Scientist: A phenylalanine on one of the target's helices sits in the middle of this site, among leucines and a second phenylalanine. The target is a leucine-rich repeat protein from Gimesia panareensis, possibly just one domain of it.

Its sequence is: MRRSIGDDGQGIVLPELFQKLQALGVGLNHLRQFLAKIGPETVLFPKLKYLGLRNSIFADEIAQAIAAAPILNQVEVVDLSLGTLGDAGAQALLDCNRLNELKKLDLHFHYLTDEMCKKLSTLDLEVDLDDQQEPDEYDGEMNRYCAVSE

The starting minibinder, 83 residues long, is: NSSDYIVLKFKIRGKELEQRVPKSANEESVKEFIKIIENPKATEKEVKKEAIRLVKKAEKEGNEDTVNVLLALYILYEPVIEQ

Modelled complex:
């Protein structure tokens, strides 16, 4: 039921940014560099209000990059839903003193512990924590999966 | 340096768009990519192949600003899928 929020092209949603980078042969280092270039002090996406990095197997690393990124001073919504977000990524967001300037933090479909969900629920902003997941055991390993396979 | 840019305007699938391009970026490479994303006859596969080629070229040149602009343009191009 989801669609791109930035279909006018100037209020862009970046829903699957890391998958797009991987398809072009670039990785997390390029994501960090790209996030540094979008924001109020840069020329790329100066009108971006909704930063969606959904459905990613690297949600914790992406959350860590966002917590350090200038774009956080510009956007109103951060969307890390439908991926493998766990406590490490959420803690990076909690440690960020700019988080409370957001209107919404959309984390639905996540692998957070109950304790982390309680911490996030105390924030003075809208936080979507629906659809808590448990890791799967496969070949003796505990695995997290994105909501949208493939 | 990030405040020095040009504005390139283009049209994708009937929508008018613009992209700020830092002067440090390779303008020729950026314009090459814009031509293919504007072309209604170019397939998604052809656009992706050209994006990969130009990103690799920019990486070889050590031009991170060109890489970032090409990524931004590809994001603007990416078709929206609605369920």
């Amino acid at each position: 039921m989801r669609r791109s929020i930035g279909d006018d092209g100037q209020g862009i949603v970046l829903p699957e940014l890391f998958q797009k980078l991987q398809a072009l042969g670039v990785g997390l280092n390029h994501l960090r560099q790209f996030l540094a270039k979008i924001g109020p002090e840069t020329v790329l996406f100066p009108k971006l209000k909704y930063l969606g990095l959904r459905n990613s197997i690297f949600a914790d690393e992406i959350a860590q990059a966002i917590a350090a990124a200038p774009i956080l001073n510009q956007v109103e919504v951060v969307d890390l839903s439908l991926g493998t977000l766990g406590d490490a990524g959420a803690q990076a967001l909690l440690d960020c003193n700019r988080l409370n300037e957001l209107k919404k933090l959309d984390l639905h479909f996540h692998y957070l512990t109950d304790e982390m969900c309680k911490k996030l629920s105390t924030l003075d902003l809208e936080v979507d924590l629906d659809d808590q997941q448990e890791p799967d055991e496969y070949d003796g390993e505990m695995n997290r999966y994105c909501a949208v396979s493939e | 340096n990030s405040s020095d840019y040009i504005v390139l305007k283009f049209k994708i699938r009937g929508k008018e768009l613009e992209q700020r391009v830092p002067k440090s970026a390779n303008e020729e490479s950026v314009k090459e990519f814009i031509k293919i994303i504007e072309n209604p006859k170019a397939t998604e596969k052809e656009v992706k192949k050209e994006a990969i080629r130009l990103v690799k070229k920019a990486e070889k040149e050590g031009n991170e600003d060109t890489v970032n602009v090409l990524l931004a343009l590809y994001i603007l191009y990416e078709p929206v899928i609605e369920q």

How do they meet?

Colleague: Every structure, and every gain, loss or lack of change, is a computational estimate rather than a measurement. That phenylalanine is target Phe34, covered by Asn68, Leu71, Ala72 and Ile75 of the binder's third helix. The binder's second helix rests against target Leu24, and its strands reach target Asp7, Val43 and Pro46. Each mutant is compared with the parent, meaning the best design so far.

Scientist: What does Asn68Leu + Leu71Phe + Glu78Gln do to the binder?

Colleague: Predicted binding is weaker. In the parent, binder Asn68 lies against target Phe34 and Lys37, Leu71 against target Leu21 and Phe34, and Glu78 against target Lys20. The mutant cannot be placed reliably, so crowding by the new ring is only a possibility.

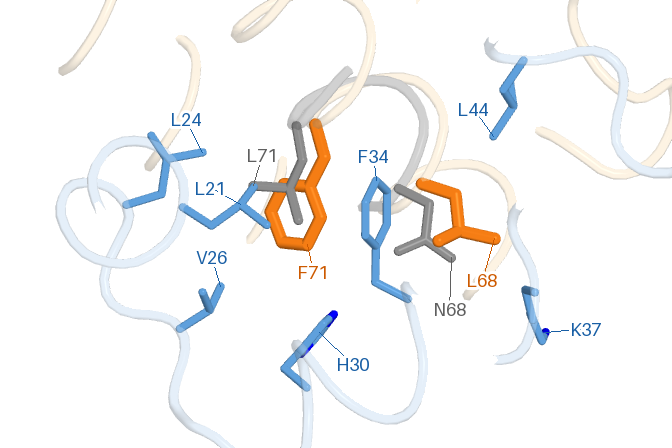
Binder Leu71Phe and Asn68Leu near target Leu21, Phe34 and Lys37, with old side chains gray, new ones orange and target residues blue. Here and below, any dashes link polar atoms that lie close in one sampled model; the text counts only contacts that most of the models share.

Scientist: And Ile52Ala + Leu76Tyr + Glu78Leu?

Colleague: The predicted effect is neutral, so the parent stays. In a shifted pose, binder Ala52 still meets target Leu24, Tyr76 keeps target Phe45 and adds Ile12, and Leu78 keeps target Lys20 and adds Leu14. These extra contacts bring no evident net benefit.

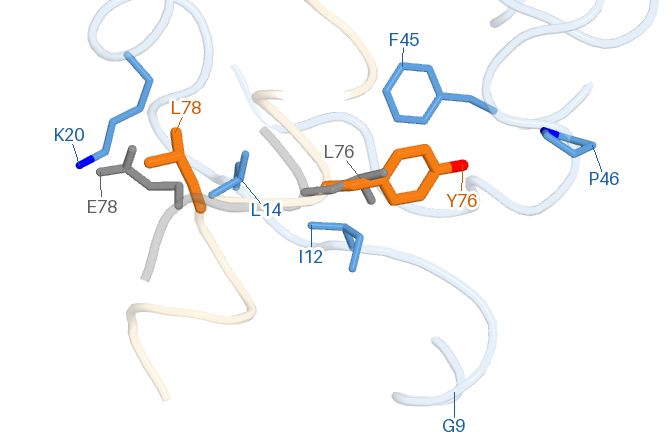
Binder Leu76Tyr and Glu78Leu with target Ile12, Leu14, Lys20 and Phe45.

Scientist: How about Lys48Phe + Leu71Phe + Leu76Lys?

Colleague: This mutant is predicted to bind more weakly, and its position is uncertain. The parent's Lys48, in the second helix, touches target Ala23, while its Leu76 covers target Phe45. A lysine charge beside that ring could be costly, though either new phenylalanine may also contribute.

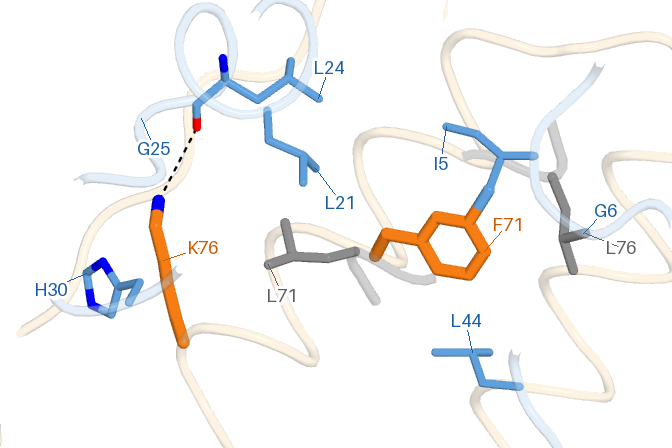
Binder Leu71Phe and Leu76Lys with target Leu21, Leu24 and Leu44.

Scientist: What comes of Asn68Ile + Ala72Leu + Glu78Gly?

Colleague: The predicted effect is negative. Binder Ala72 nestles among target Phe34, Leu44 and Phe45, where leucine may not fit, and glycine tends to loosen a helix. With no dependable structure of the complex, both ideas remain inferences.

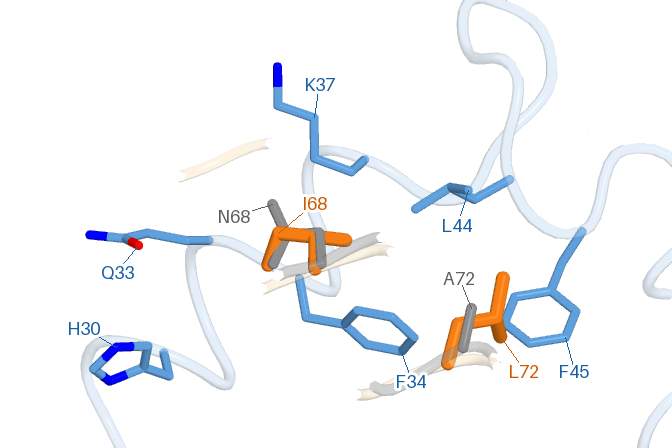
Binder Asn68Ile and Ala72Leu, overlaid on the parent's pose, beside target Phe34, Leu44 and Phe45.

Scientist: What about Glu18Lys + Arg20Phe + Glu78Asp?

Colleague: Binding is predicted to be weaker, with no clear docking arrangement. On the binder's second strand, Glu18 has no steady partner, but Arg20 lies along target Val43 and Pro46. A rigid ring may fail to reproduce that flexible fit, and aspartate at 78 suits a helix less well than glutamate.

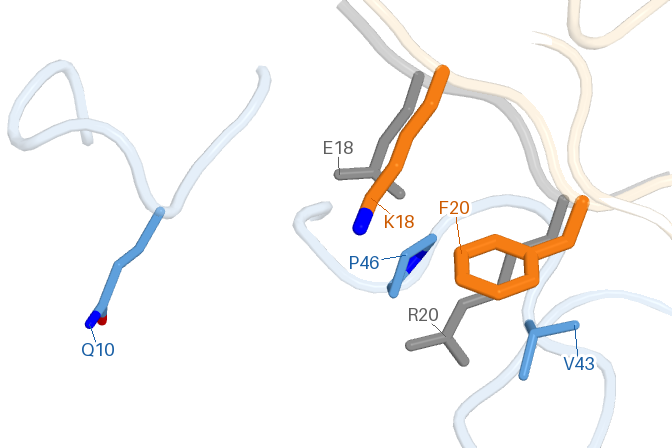
Binder Arg20Phe and Glu18Lys with target Gln10, Val43 and Pro46.

Scientist: How does Leu17Gln + Glu18Leu + Asn68Asp fare?

Colleague: Predicted binding is much weaker, and the mutant has no trustworthy placement. The parent's Leu17 only grazes target Gly9 and Gln10, leaving Asn68 as the only replaced residue firmly at the interface. The strand replacements might disturb the binder's own fold, but the contacts don't explain so large a drop.

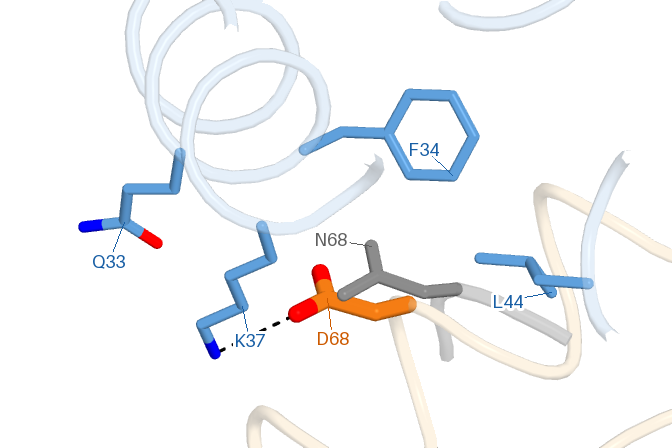
Binder Asn68Asp with target Gln33, Phe34 and Lys37.

Scientist: And Tyr5Glu + Lys15Tyr + Asp65Tyr?

Colleague: The predicted effect is strongly negative. In the parent, binder Lys15 forms a salt bridge with target Asp7, and binder Asp65 with target Lys37. Neutral tyrosines cannot supply those charge pairs, and the first strand also loses the Tyr5 ring that rests on target Val43. Any of these could matter, as the new geometry is unresolved.

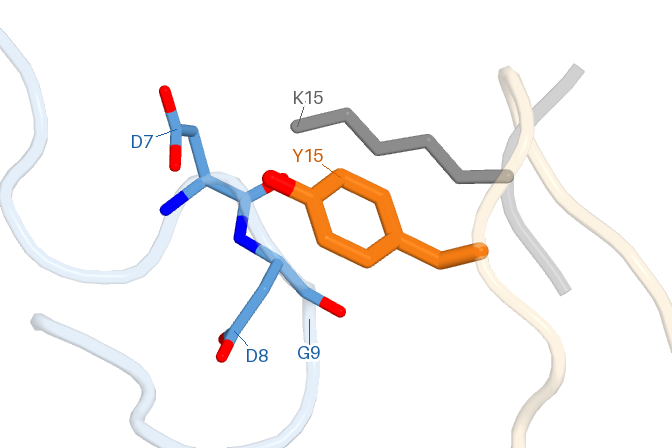
Binder Lys15Tyr, overlaid on the parent's pose, near target Asp7, Asp8 and Gly9.

Scientist: What happens with Glu27Ile + Asn68Phe + Glu78Pro?

Colleague: It is predicted to bind more weakly, without a convincing pose. Binder Glu27, in the first helix, makes no lasting target contact. More plausibly, proline distorts the third helix, since it lacks a backbone amide hydrogen, or Phe68 crowds target Phe34 and Lys37.

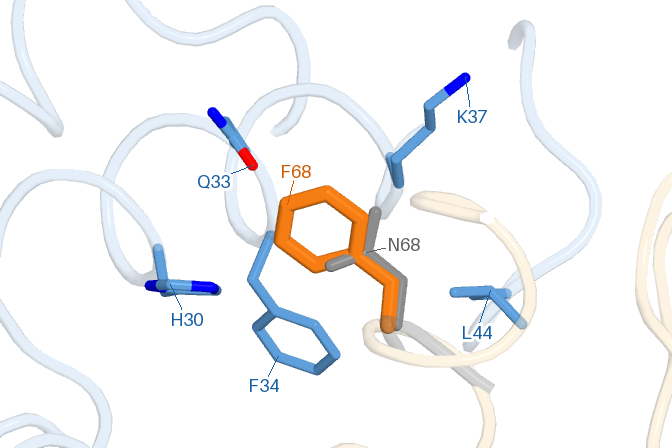
Binder Asn68Phe, overlaid on the parent's pose, beside target His30, Phe34 and Lys37.

Scientist: How about Val55Tyr + Glu78Leu + Pro79Asn?

Colleague: Predicted binding is much stronger, and this mutant becomes the parent. Binder Val55 hardly reaches target Val26, whereas Tyr55 rests on it and hydrogen-bonds to target His30. Binder Leu78 adds target Leu14 to its Lys20 contact. Where Pro79 has no steady partner, Asn79 hydrogen-bonds to the backbone of target Gly11 and Val13 and touches Ile12 and Leu14.

The pose shifts too, pairing binder Glu18 with target Lys47. An amide suits an exposed strand edge because it both donates and accepts hydrogen bonds, and removing proline may relax the helix. Still, the replacements arrive together, so none can be credited alone.

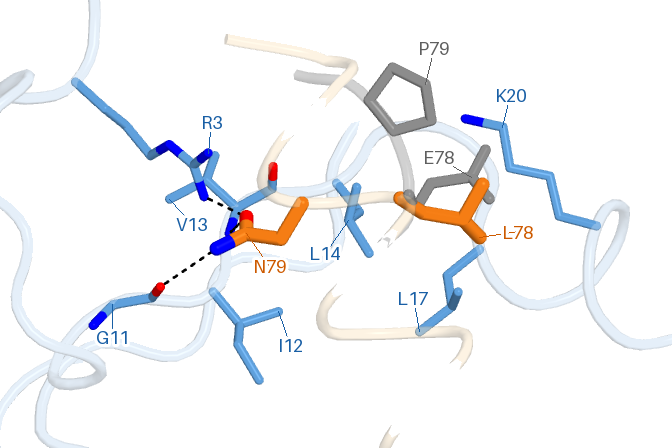
Binder Pro79Asn and Glu78Leu with target Gly11, Val13, Leu14 and Lys20, the old binder overlaid on the new pose.

Scientist: What does Asn1Met + Lys48Glu + Ile52Ala do?

Colleague: Predicted binding is about the same, and the replacements are not kept. Binder Met1 picks up target Val43, Glu48 only brushes target Leu24, and Ala52 retains Leu24 while losing target Ala23. Alanine at 52 now appears in two neutral mutants, suggesting that isoleucine's full bulk is dispensable.

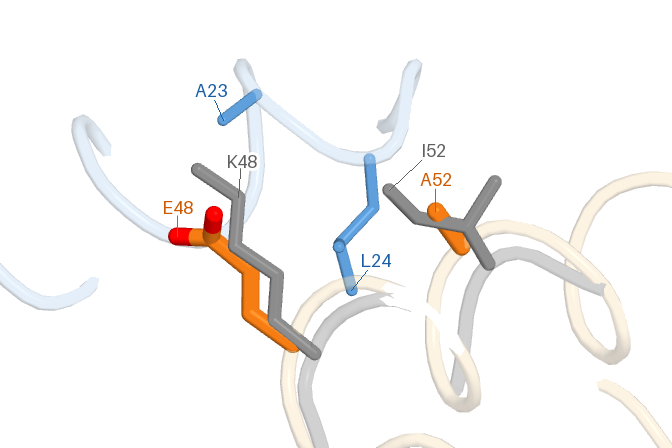
Binder Ile52Ala and Lys48Glu with target Ala23 and Leu24.

Scientist: And Leu71Phe + Leu78Phe + Glu82Arg?

Colleague: This one is predicted to bind far more weakly and has no reliable placement. The parent's Glu82, late in the third helix, touches target Leu14 and Pro15 and pairs with Lys20, which arginine would probably repel. Every mutant with binder Phe71 has also fallen behind, hinting at limited room beside target Phe34, although that replacement never appears alone.

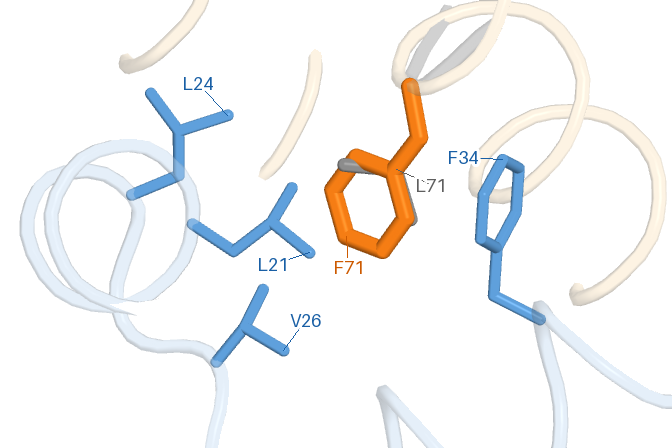
Binder Leu71Phe with target Leu21, Leu24, Val26 and Phe34.

Scientist: What about Gln19Lys + Tyr55Met + Glu82Asp?

Colleague: The predicted effect is large and negative. Binder Lys19 gains a salt bridge to target Asp7 and a hydrogen bond to the Leu44 backbone, and binder Asp82 still pairs with target Lys20, though it loses Pro15. However, Met55 gives up the bond to target His30 and scarcely reaches Val26, while binder Ile75 and Leu76 both leave target Phe45. The lost packing probably outweighs the polar gains.

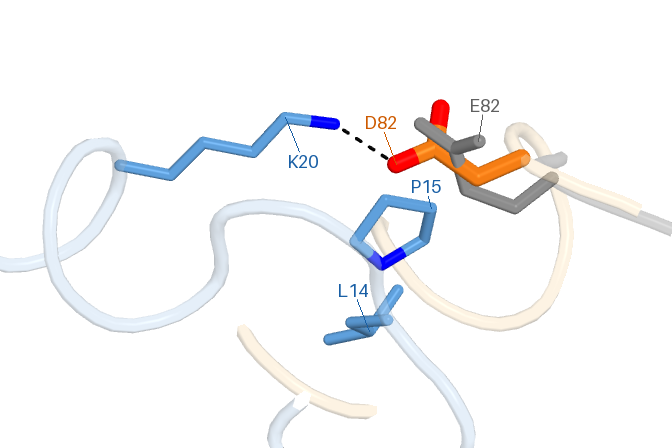
Binder Glu82Asp with target Leu14, Pro15 and Lys20.

Scientist: How does Glu59Lys + Asn68His + Glu82Arg compare?

Colleague: Predicted binding is far weaker. Binder position 59 skims target His30 either way, and His68 keeps target Phe34 while adding Lys37. Binder Arg82 puts a positive charge near target Lys20 in place of a salt bridge, a likely penalty. The pairing of binder Glu18 with target Lys47 also disappears.

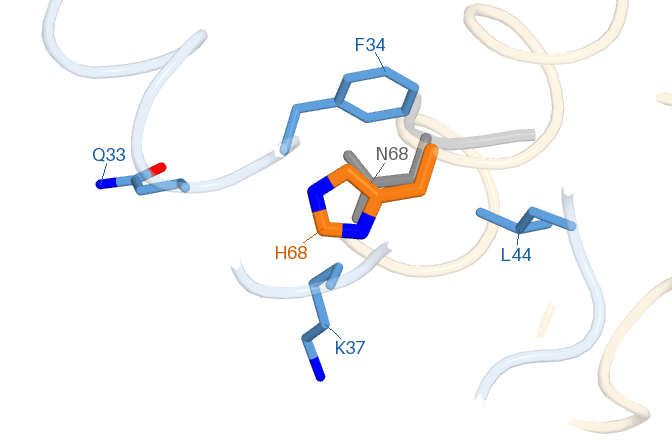
Binder Asn68His with target Gln33, Phe34 and Lys37.

Scientist: What comes of Ala51Phe + Asn68Asp + Leu71Ile?

Colleague: The mutant is predicted to bind more tightly and takes over as parent. Binder Phe51 spans target Leu24 and Val26, where alanine reaches only Leu24. Binder Ile71 and Asp68 both stay on target Phe34, and Asp68 adds a hydrogen bond to target His30 and a salt bridge with Lys37, which binder Glu64 now pairs with too. In exchange, binder Tyr55 loses its bond to target His30, Glu18 its bridge to target Lys47, and Leu78 its contact with target Lys20.

Broader nonpolar cover and better charge matching may explain the gain. Asn68Asp also belongs to an earlier mutant with much weaker predicted binding, so the accompanying replacements or the parent evidently matter.

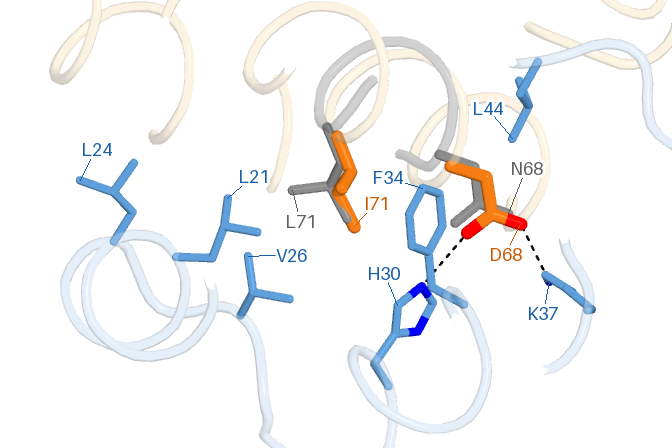
Binder Asn68Asp and Leu71Ile with target His30, Phe34 and Lys37.

Scientist: And Ile52Gly + Leu76Phe + Leu78Trp?

Colleague: Here the predicted effect is strongly negative. Binder Gly52 nearly loses target Leu24 and may destabilize its helix, while Phe76 stays on target Phe45. Binder Trp78 meets target Leu17 and Lys20 instead of Leu14, and binder Glu82 loses its bridge to that lysine, perhaps because the large ring intrudes.

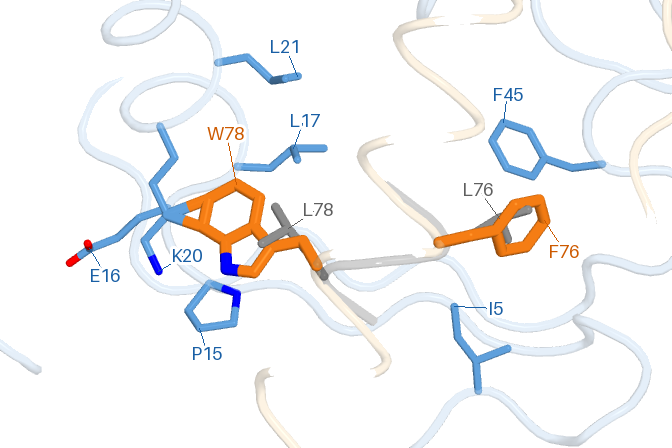
Binder Leu78Trp and Leu76Phe with target Leu17, Lys20 and Phe45.

Scientist: What happens with Val21Leu + Tyr55Arg + Leu78Phe?

Colleague: Much weaker binding is predicted, in a different pose. Binder position 55 leaves target Gly25 and Val26 to hydrogen-bond with the Leu44 backbone, and position 78 moves from target Leu14 to Phe34 and Lys37. Binder position 21 has no steady contact either way. The rearrangement suggests that the new side chains fit the original sites poorly.

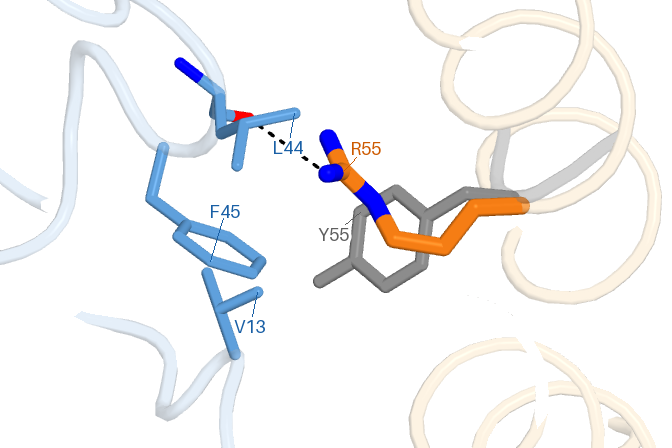
Binder Tyr55Arg with target Val13, Leu44 and Phe45, the old binder overlaid on the new pose.

Scientist: Which design is best overall?

Colleague: The one carrying Val55Tyr + Glu78Leu + Pro79Asn and Ala51Phe + Asn68Asp + Leu71Ile. Its interface is modelled with confidence, and it is predicted to bind far more tightly than the start.

Its sequence is: NSSDYIVLKFKIRGKELEQRVPKSANEESVKEFIKIIENPKATEKEVKKEFIRLYKKAEKEGNEDTVDVLIALYILYLNVIEQ

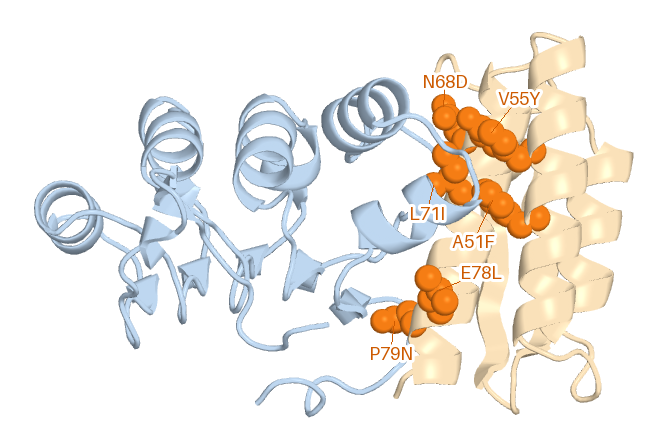
The final complex, with the target pale blue, the binder pale orange and side chains that differ from the start as orange spheres.

Scientist: So what does this target want from a binder?

Colleague: The predictions favor a compact nonpolar face on the third helix: Ile71, Ala72, Ile75 and Leu76 over target Phe34 and Phe45, with Leu78 on target Leu14. On the second helix, they favor aromatics at 51 and 55, covering target Leu24 through Val26. Around that core, they favor matched polar groups: binder Asn79 against the target's strand backbone, acids at 64 and 68 for target Lys37, Glu82 for target Lys20, and Lys15 for target Asp7.

They disfavor mutants with large rings at binder positions 71 or 78, arginine at 82, glycine or proline introduced into the contacting helices, or a replaced Tyr55. Because every mutant combines replacements, these preferences are firmer for the combinations than for any single residue.